User: What is the target?

Advisor: It is an APCDD1 domain-containing protein from Stappiaceae, possibly just one domain of it.

User: The target sequence is: MRPTAIALCLALTVVAAETRAEPVVPASLQGEWTTDCLPIGRAGRHGMITRLVVDGSGQMSAWSQVFASNACREPTVQAQYRSQLLELQEDPEALRITHRIESILLKTNRDEVTAVYNDPETAAGCGLTGWQTHIARPVDGRSCSVFDLPEAGETLLDRVWVDGNGVAFGAYPLKWSVRTEDDLAKVPSAVRFYRTGY

The starting design, an 89-residue helical minibinder, is: MTDEEIDKEEDEVFEKFIEFYKKKFGVNPEELKKLLKKAKKAGEGLDPKEFILFFVSLVGKNFLKDRKDFDKNEVEKELLKAYGEKLSK

A model of the two together, with the target as the first chain:
């Protein structure tokens, strides 16, 4: 007596769950990475350093530290980013990735920045009040300044170029908004990540 | 370019922004200067295009709410043009 197509489908569903593809994260992408001090802001007078950790399970954790100066002194605000790689697909020059946002947090580093985040006229506080210096808060899915941040659970696209000198993304760490193939970068951004701590 | 020279050139562009809003929409220049000071602090990490979008949104919300003659996109274009002519060089 053979299982019916219905029973076979249920058994295949269980087997499929057990055999579902986990992301195969290349060893060349795994590890700890950092950018140099990037000039950002008007006339490039401010700075940002992003640290990125990619583990073997595809968890991506990043800290983008903003500074008042382009010598990356005087921390002002830090973004903390967590996502999970879902799919990596090779294309001729890069890895096309999808990743699910798990959390985005912001932390103010100075009292005067906290005051700006708490000022309703500035829109910097993501529609929140009660910011406290050095206390990270979830901001995924919120509108902060001109940015509409992705929600927790939202899937984003990117391209990643990995070579012996480093890693570059098409969008990350500067953009958090690529949701469709039409918006997917075809070339790496100018921001390079260099391996640290290995 | 020194920080002082950059500040001077930015101030010149921002004075053009203030004059634009005064002439076009009658926004009080002193009130707009106060908002600009706050916007500069809130938008330190924004590149010029992002900052202009941010500032236009703030001015609209704080001074031009319900104005029928306020076209956000057209104002953004005008301010981006003024910025590009002065600070992109």
């Amino acid at each position: 007596m053979r299982p019916t197509a219905i029973a076979l489908c249920l058994a295949l569903t269980v087997v499929a769950a057990e055999t579902r593809a986990e992301p195969v994260v290349p060893a060349s992408l795994q590890g700890e990475w950092t950018t140099d001090c990037l000039p950002i802001g008007r006339a490039g007078r401010h700075g940002m350093i992003t640290r990125l950790v990619v583990d073997g399970s595809g968890q991506m954790s990043a800290w983008s530290q903003v500074f008042a100066s382009n010598a990356c002194r005087e921390p002002t605000v830090q973004a903390q980013y967590r996502s999970q790689l879902l799919e990596l697909q090779e294309d001729p020059e890069a890895l096309r990735i999808t990743h699910r946002i798990e959390s985005i947090l912001l932390k103010t580093n100075r009292d005067e920045v906290t005051a700006v985040y708490n000022d309703p006229e500035t829109a910097a506080g993501c529609g929140l009040t009660g910011w406290q210096t050095h206390i990270a808060r979830p901001v995924d899915g919120r509108s902060c300044s001109v940015f509409d941040l992705p929600e927790a659970g939202e899937t984003l696209l990117d391209r990643v170029w990995v070579d012996g000198n480093g890693v570059a993304f098409g969008a990350y760490p500067l953009k958090w908004s690529v949701r469709t193939e039409d918006d997917l970068a075809k070339v790496p951004s100018a921001v390079r990540f260099y391996r640290t701590g290995y | 370019m020194t920080d002082e020279e950059i500040d001077k050139e930015e101030d010149e562009v921002f004075e053009k922004f203030i004059e634009f809003y005064k002439k076009k929409f009658g926004v009080n220049p002193e009130e707009l200067k106060k908002l600009l000071k706050k916007a500069k602090k809130a938008g330190e990490g924004l590149d010029p295009k992002e900052f202009i979008l941010f500032f236009v949104s703030l001015v609209g919300k704080n001074f031009l709410k319900d104005r029928k003659d306020f076209d956000k996109n057209e104002v953004e274009k005008e301010l981006l043009k003024a910025y590009g002519e002065k600070l992109s060089k």

Where does it sit?

Advisor: It is modelled against target loops around R42 and V146 and a helical stretch around V116 and T122. All structures and effects here come from comparing computed models, not from measurement.

User: Trial 1 is L46F+F54E. Binder loop residue L46 packs against target F147 and shares a backbone hydrogen bond with target R42. F54, in helix 3, lies on target T122, S145 and V146.

Advisor: The calculation strongly disfavors the pair, and no reliable pose emerges. A charge may suit that largely uncharged patch poorly, but either replacement could be responsible.

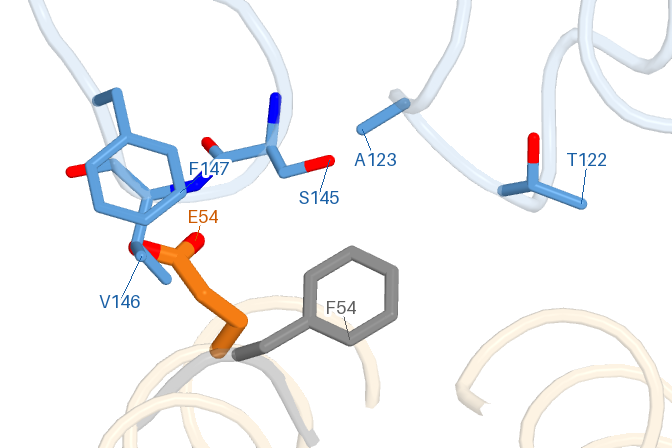
F54E overlaid on the earlier pose near target T122, S145 and V146, with the old side chain gray, the new orange and target residues blue. Here and below, any dashes link polar atoms that lie close in one sampled model; the text follows the consensus of the predictions, so the two can differ.

User: Trial 2 is L58M, in helix 3, where leucine rests on target T122.

Advisor: It ranks higher and becomes the incumbent. Methionine keeps that contact, and binder N62 now meets target E121. A flexible, unbranched chain may let the helix settle better.

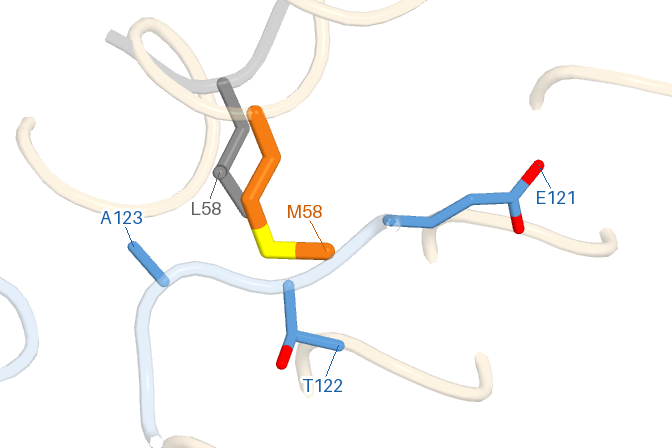
L58M beside target E121, T122 and A123.

User: Trial 3 is E44G+P48G. Loop residue E44 packs against target H46 and hydrogen-bonds to it through the backbone; P48 leans on target R42.

Advisor: Predicted binding is improved, so both carry forward. G44 keeps the hydrogen bond, G48 only grazes R42, and binder K41 eases off target V116. Contacts don't explain the gain, though glycines might relieve backbone strain.

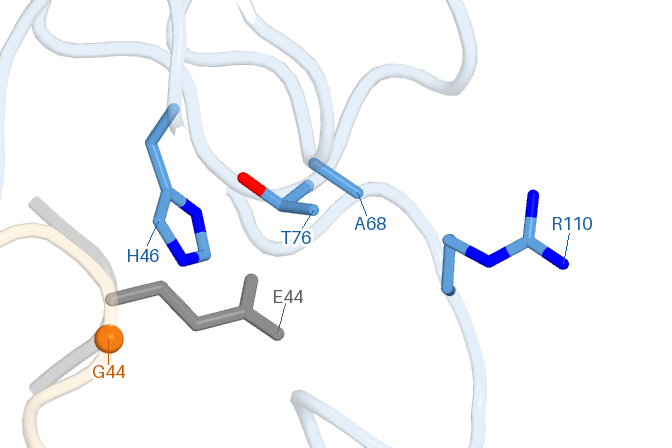
E44G near target H46, A68, T76 and R110.

User: Trial 4 is D7A+D47T. D7, in helix 1, forms a salt bridge with target R45; loop residue D47 skims target G41 and R42.

Advisor: This ranks lower than the incumbent. T47 remains marginal, while A7 hardly reaches R45. The lost salt bridge is a plausible cause, though not isolated.

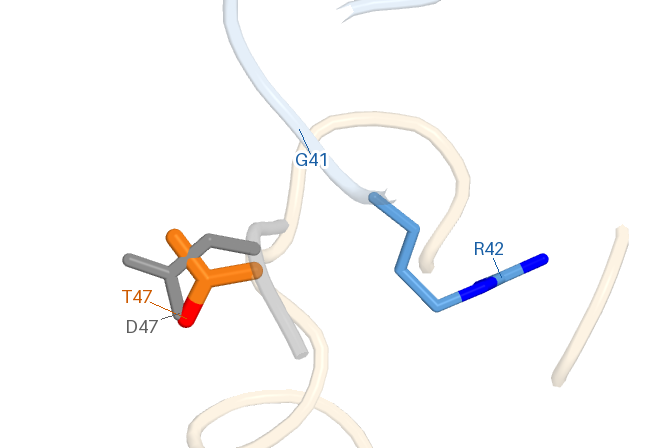
D47T beside target G41 and R42.

User: Trial 5 is D47A+L87M. D47 brushes target G41 and R42, and L87, in helix 4, brushes target R42 and A43.

Advisor: The pair is predicted to be highly deleterious, leaving the pose uncertain. Such faint contacts don't explain it; either residue might support the binder's own shape.

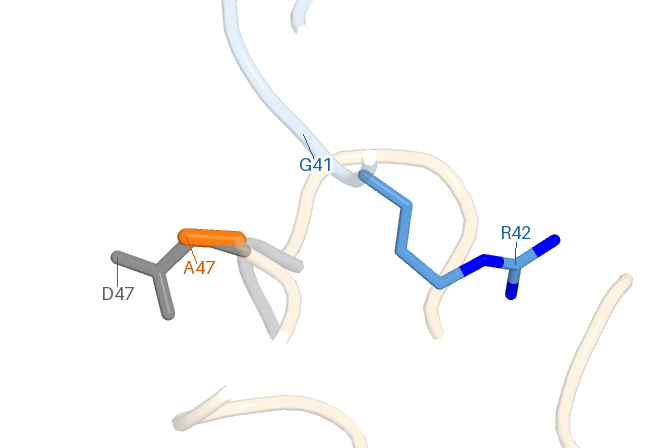
D47A beside target G41 and R42.

User: Trial 6 is A42L, in helix 2, where alanine sits against target T122.

Advisor: Predicted binding is sharply reduced. Leucine loses that packing and only grazes target V116, Y117, A124 and S145, suggesting it is too large to seat there.

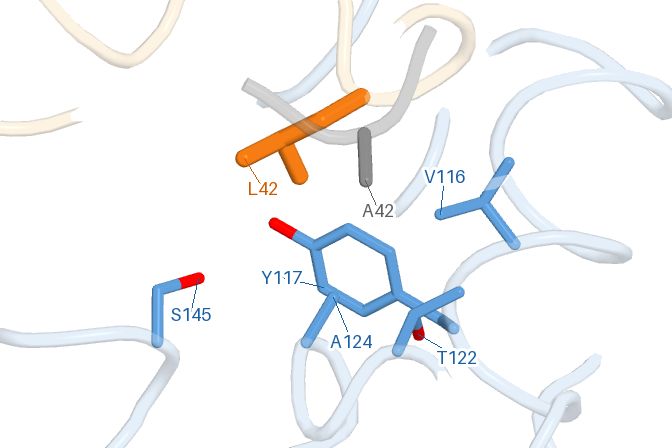
A42L among target V116, Y117, T122, A124 and S145.

User: Trial 7 is I6E+K61M. I6 packs against target A43 and R45; K61, in helix 3, hydrogen-bonds to the backbone of target P120.

Advisor: The calculation disfavors it. E6 scarcely touches its partners, and M61 trades the hydrogen bond for packing on target E121. Either loss could matter.

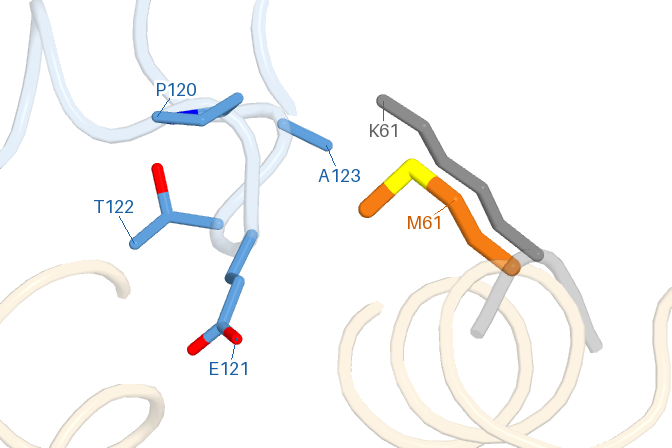
K61M near target P120, E121 and T122.

User: Trial 8 is L87E. The leucine makes glancing contact with target R42 and A43.

Advisor: It ranks lower. Glutamate finds no lasting partner on the target, despite the nearby arginine. Perhaps leucine helps the binder's helices pack together.

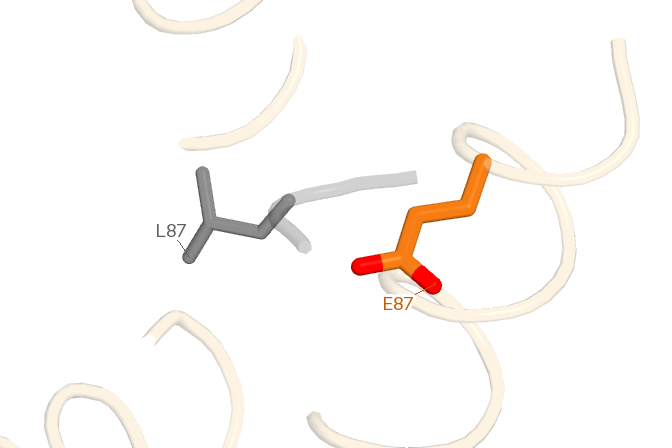
L87E, with the old binder overlaid on the new pose and no target residue near enough to draw.

User: Trial 9 is K38R+F54H. K38, in helix 2, forms salt bridges with target D119 and E121; F54 covers target T122, S145 and V146.

Advisor: This is predicted to weaken binding greatly, and no dependable pose results. Arginine changes the charge's geometry and histidine is more polar than phenylalanine, but their effects can't be separated.

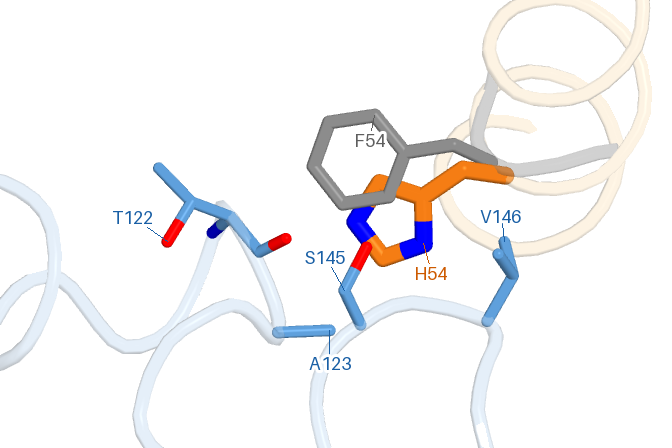
F54H overlaid on the earlier pose near target T122, S145 and V146.

User: Trial 10 is G45P+F54Y. Loop residue G45 lightly touches target I40, G41 and H46, and F54 lies on target T122, S145 and V146.

Advisor: The calculation favors the pair, making it the incumbent. P45 packs against target V66 and gains a backbone hydrogen bond with G41. Y54 keeps the ring's contacts and hydrogen-bonds to the T122 backbone. A stiffer loop and the added hydroxyl may both help.

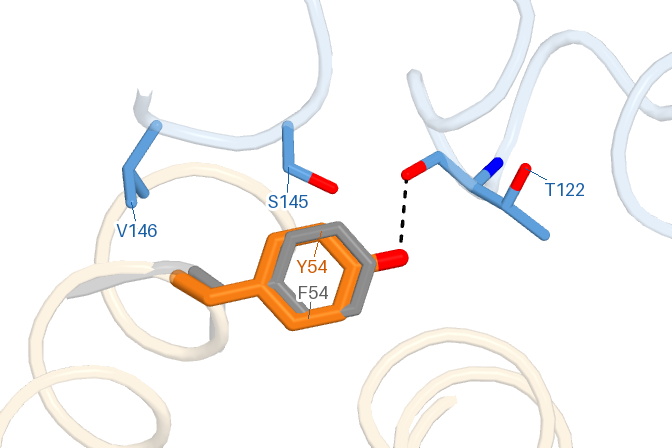
F54Y against target T122, S145 and V146.

User: Trial 11 is F14G+Y54R. F14, in helix 1, grazes target R42; Y54 has the contacts just described.

Advisor: It ranks far lower. G14 has no stable target contact, and R54 gives up the ring's interactions for a hydrogen bond to target S145. Binder F51 leaves R42, although binder E9 gains a salt bridge there. Lost aromatic packing or a glycine-destabilized helix could be responsible.

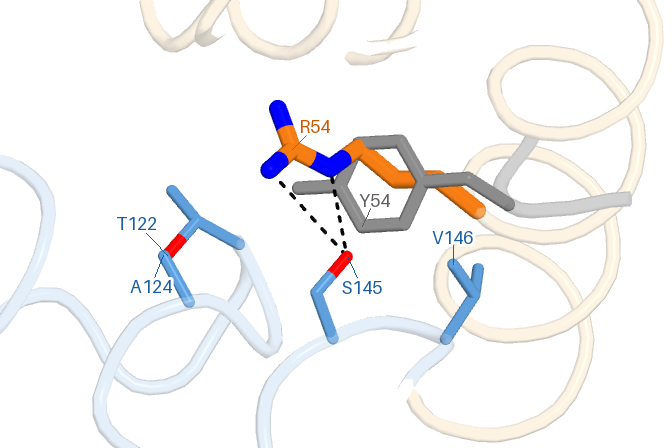
Y54R near target T122, S145 and V146.

User: Trial 12 is L46I. Leucine packs against target F147, its backbone bonded to target R42.

Advisor: The replacement is predicted to be strongly deleterious. Both interactions persist, so contacts don't explain it. Branching next to the backbone may fit this loop badly.

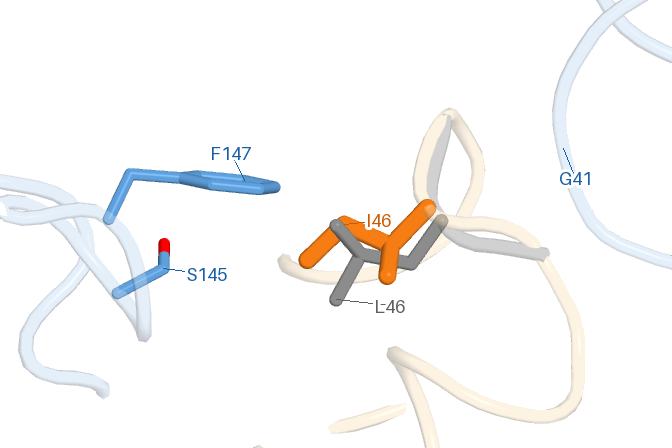
L46I near target G41, S145 and F147.

User: Trial 13 is K41I, in helix 2, where lysine just reaches target V116.

Advisor: This is predicted to strengthen binding and becomes the incumbent. Isoleucine packs against target E112, V113 and V116, and binder K38 and A42 also settle onto V116, though P45 loses its backbone bond. A nonpolar side chain probably suits the valines better.

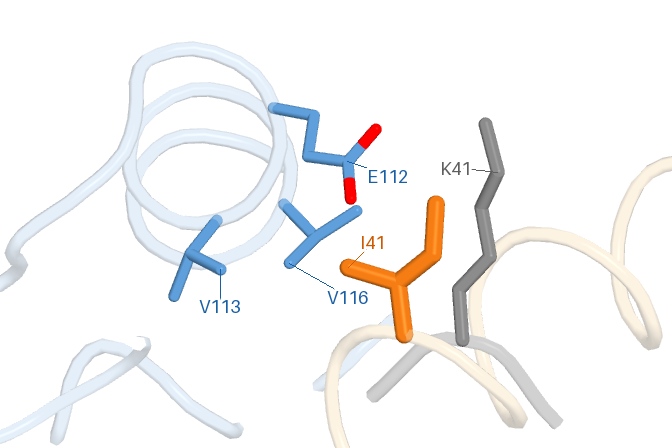
K41I against target E112, V113 and V116.

User: Trial 14 is A42I+N62F. A42 now rests on target V116; N62, in helix 3, packs against target E121 and hydrogen-bonds to its backbone.

Advisor: Predicted binding is much reduced. I42 extends to target Y117 and A124, and F62 keeps the packing without the hydrogen bond. Binder L35, K38 and I41 all lose contacts, suggesting helix 2 is displaced.

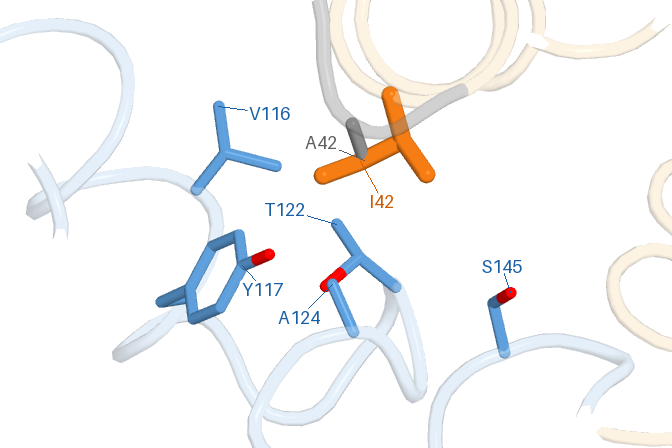
A42I among target V116, Y117, T122, A124 and S145.

User: Trial 15 is I6L+A42F. I6 touches target A43, and A42 touches target V116.

Advisor: The pair ranks far below the incumbent. L6 adds target R45, while F42 leaves V116 for target Y117, A124 and S145. Binder L35 and K38 lose packing, again consistent with crowding at position 42.

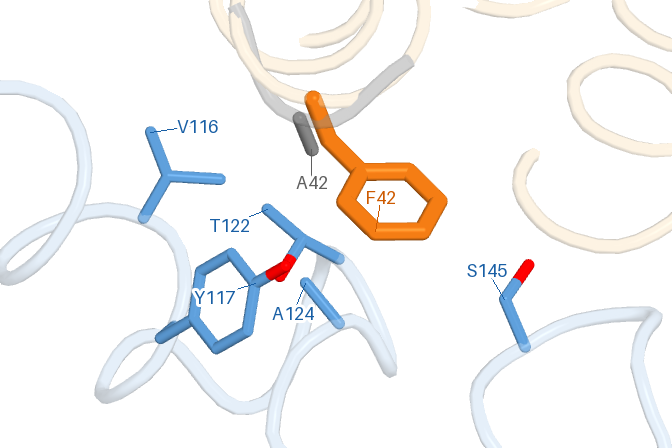
A42F among target V116, Y117, T122, A124 and S145.

User: Trial 16 is K38M. Lysine lies along target V116, D119 and T122, with salt bridges to target D119 and E121.

Advisor: The calculation heavily disfavors it. Methionine still touches D119 and T122 but loses V116 and the salt bridges, so the positive charge probably matters.

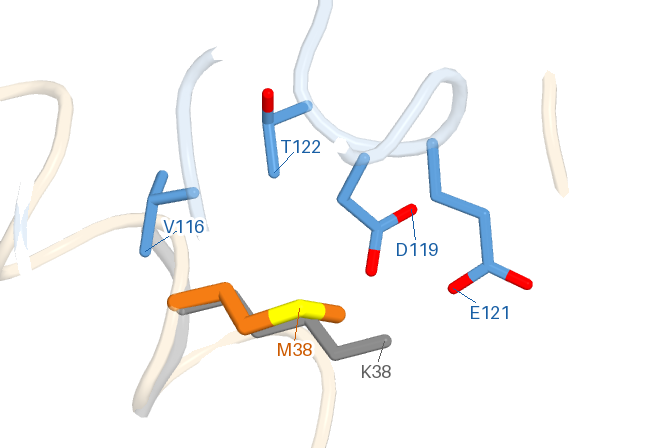
K38M near target V116, D119, E121 and T122.

User: Trial 17 is A42I alone, replacing the alanine against target V116.

Advisor: It ranks far lower, even without N62F. Isoleucine touches target V116, Y117 and A124, but binder K38 comes off V116. Despite new contacts elsewhere, including a salt bridge from binder E10 to target R45, the bulk appears not to fit.

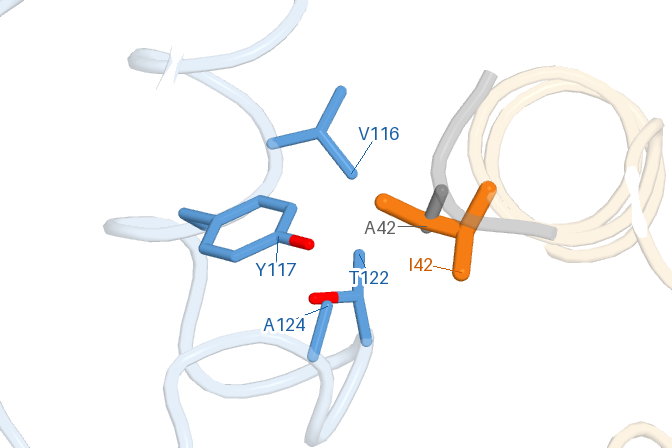
A42I beside target V116, Y117, T122 and A124.

User: Which design is best overall?

Advisor: The incumbent from trial 13, carrying K41I+E44G+G45P+P48G+F54Y+L58M. It ranks far above the start, with a confidently predicted interface.

Its sequence is: MTDEEIDKEEDEVFEKFIEFYKKKFGVNPEELKKLLKKAKIAGGPLDGKEFILYFVSMVGKNFLKDRKDFDKNEVEKELLKAYGEKLSK

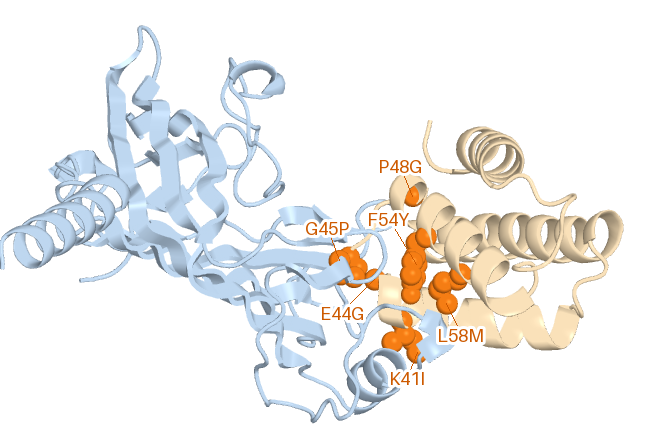
The final complex, target pale blue and binder pale orange, with side chains that differ from the start as orange spheres.

User: What does this target want from a binder?

Advisor: Along helix 2, the predictions favor lysine at 38 facing target D119 and E121, nonpolar isoleucine at 41 on target V113 and V116, and a small alanine at 42. They favor leucine at 46 against target F147 and methionine at 58 on target T122.

Glycines at 44 and 48 are favored as a pair, as are proline at 45, on target V66, and tyrosine at 54, over target T122, S145 and V146. Binder D3, D7 and E10 complement target R45 and R42, though none is tested alone.

The predictions argue against bulk at 42, losing the charge at 38, isoleucine at 46 and glutamate at 87. Charged residues or histidine at 54 also look unfavorable, with the caution that each came with another replacement.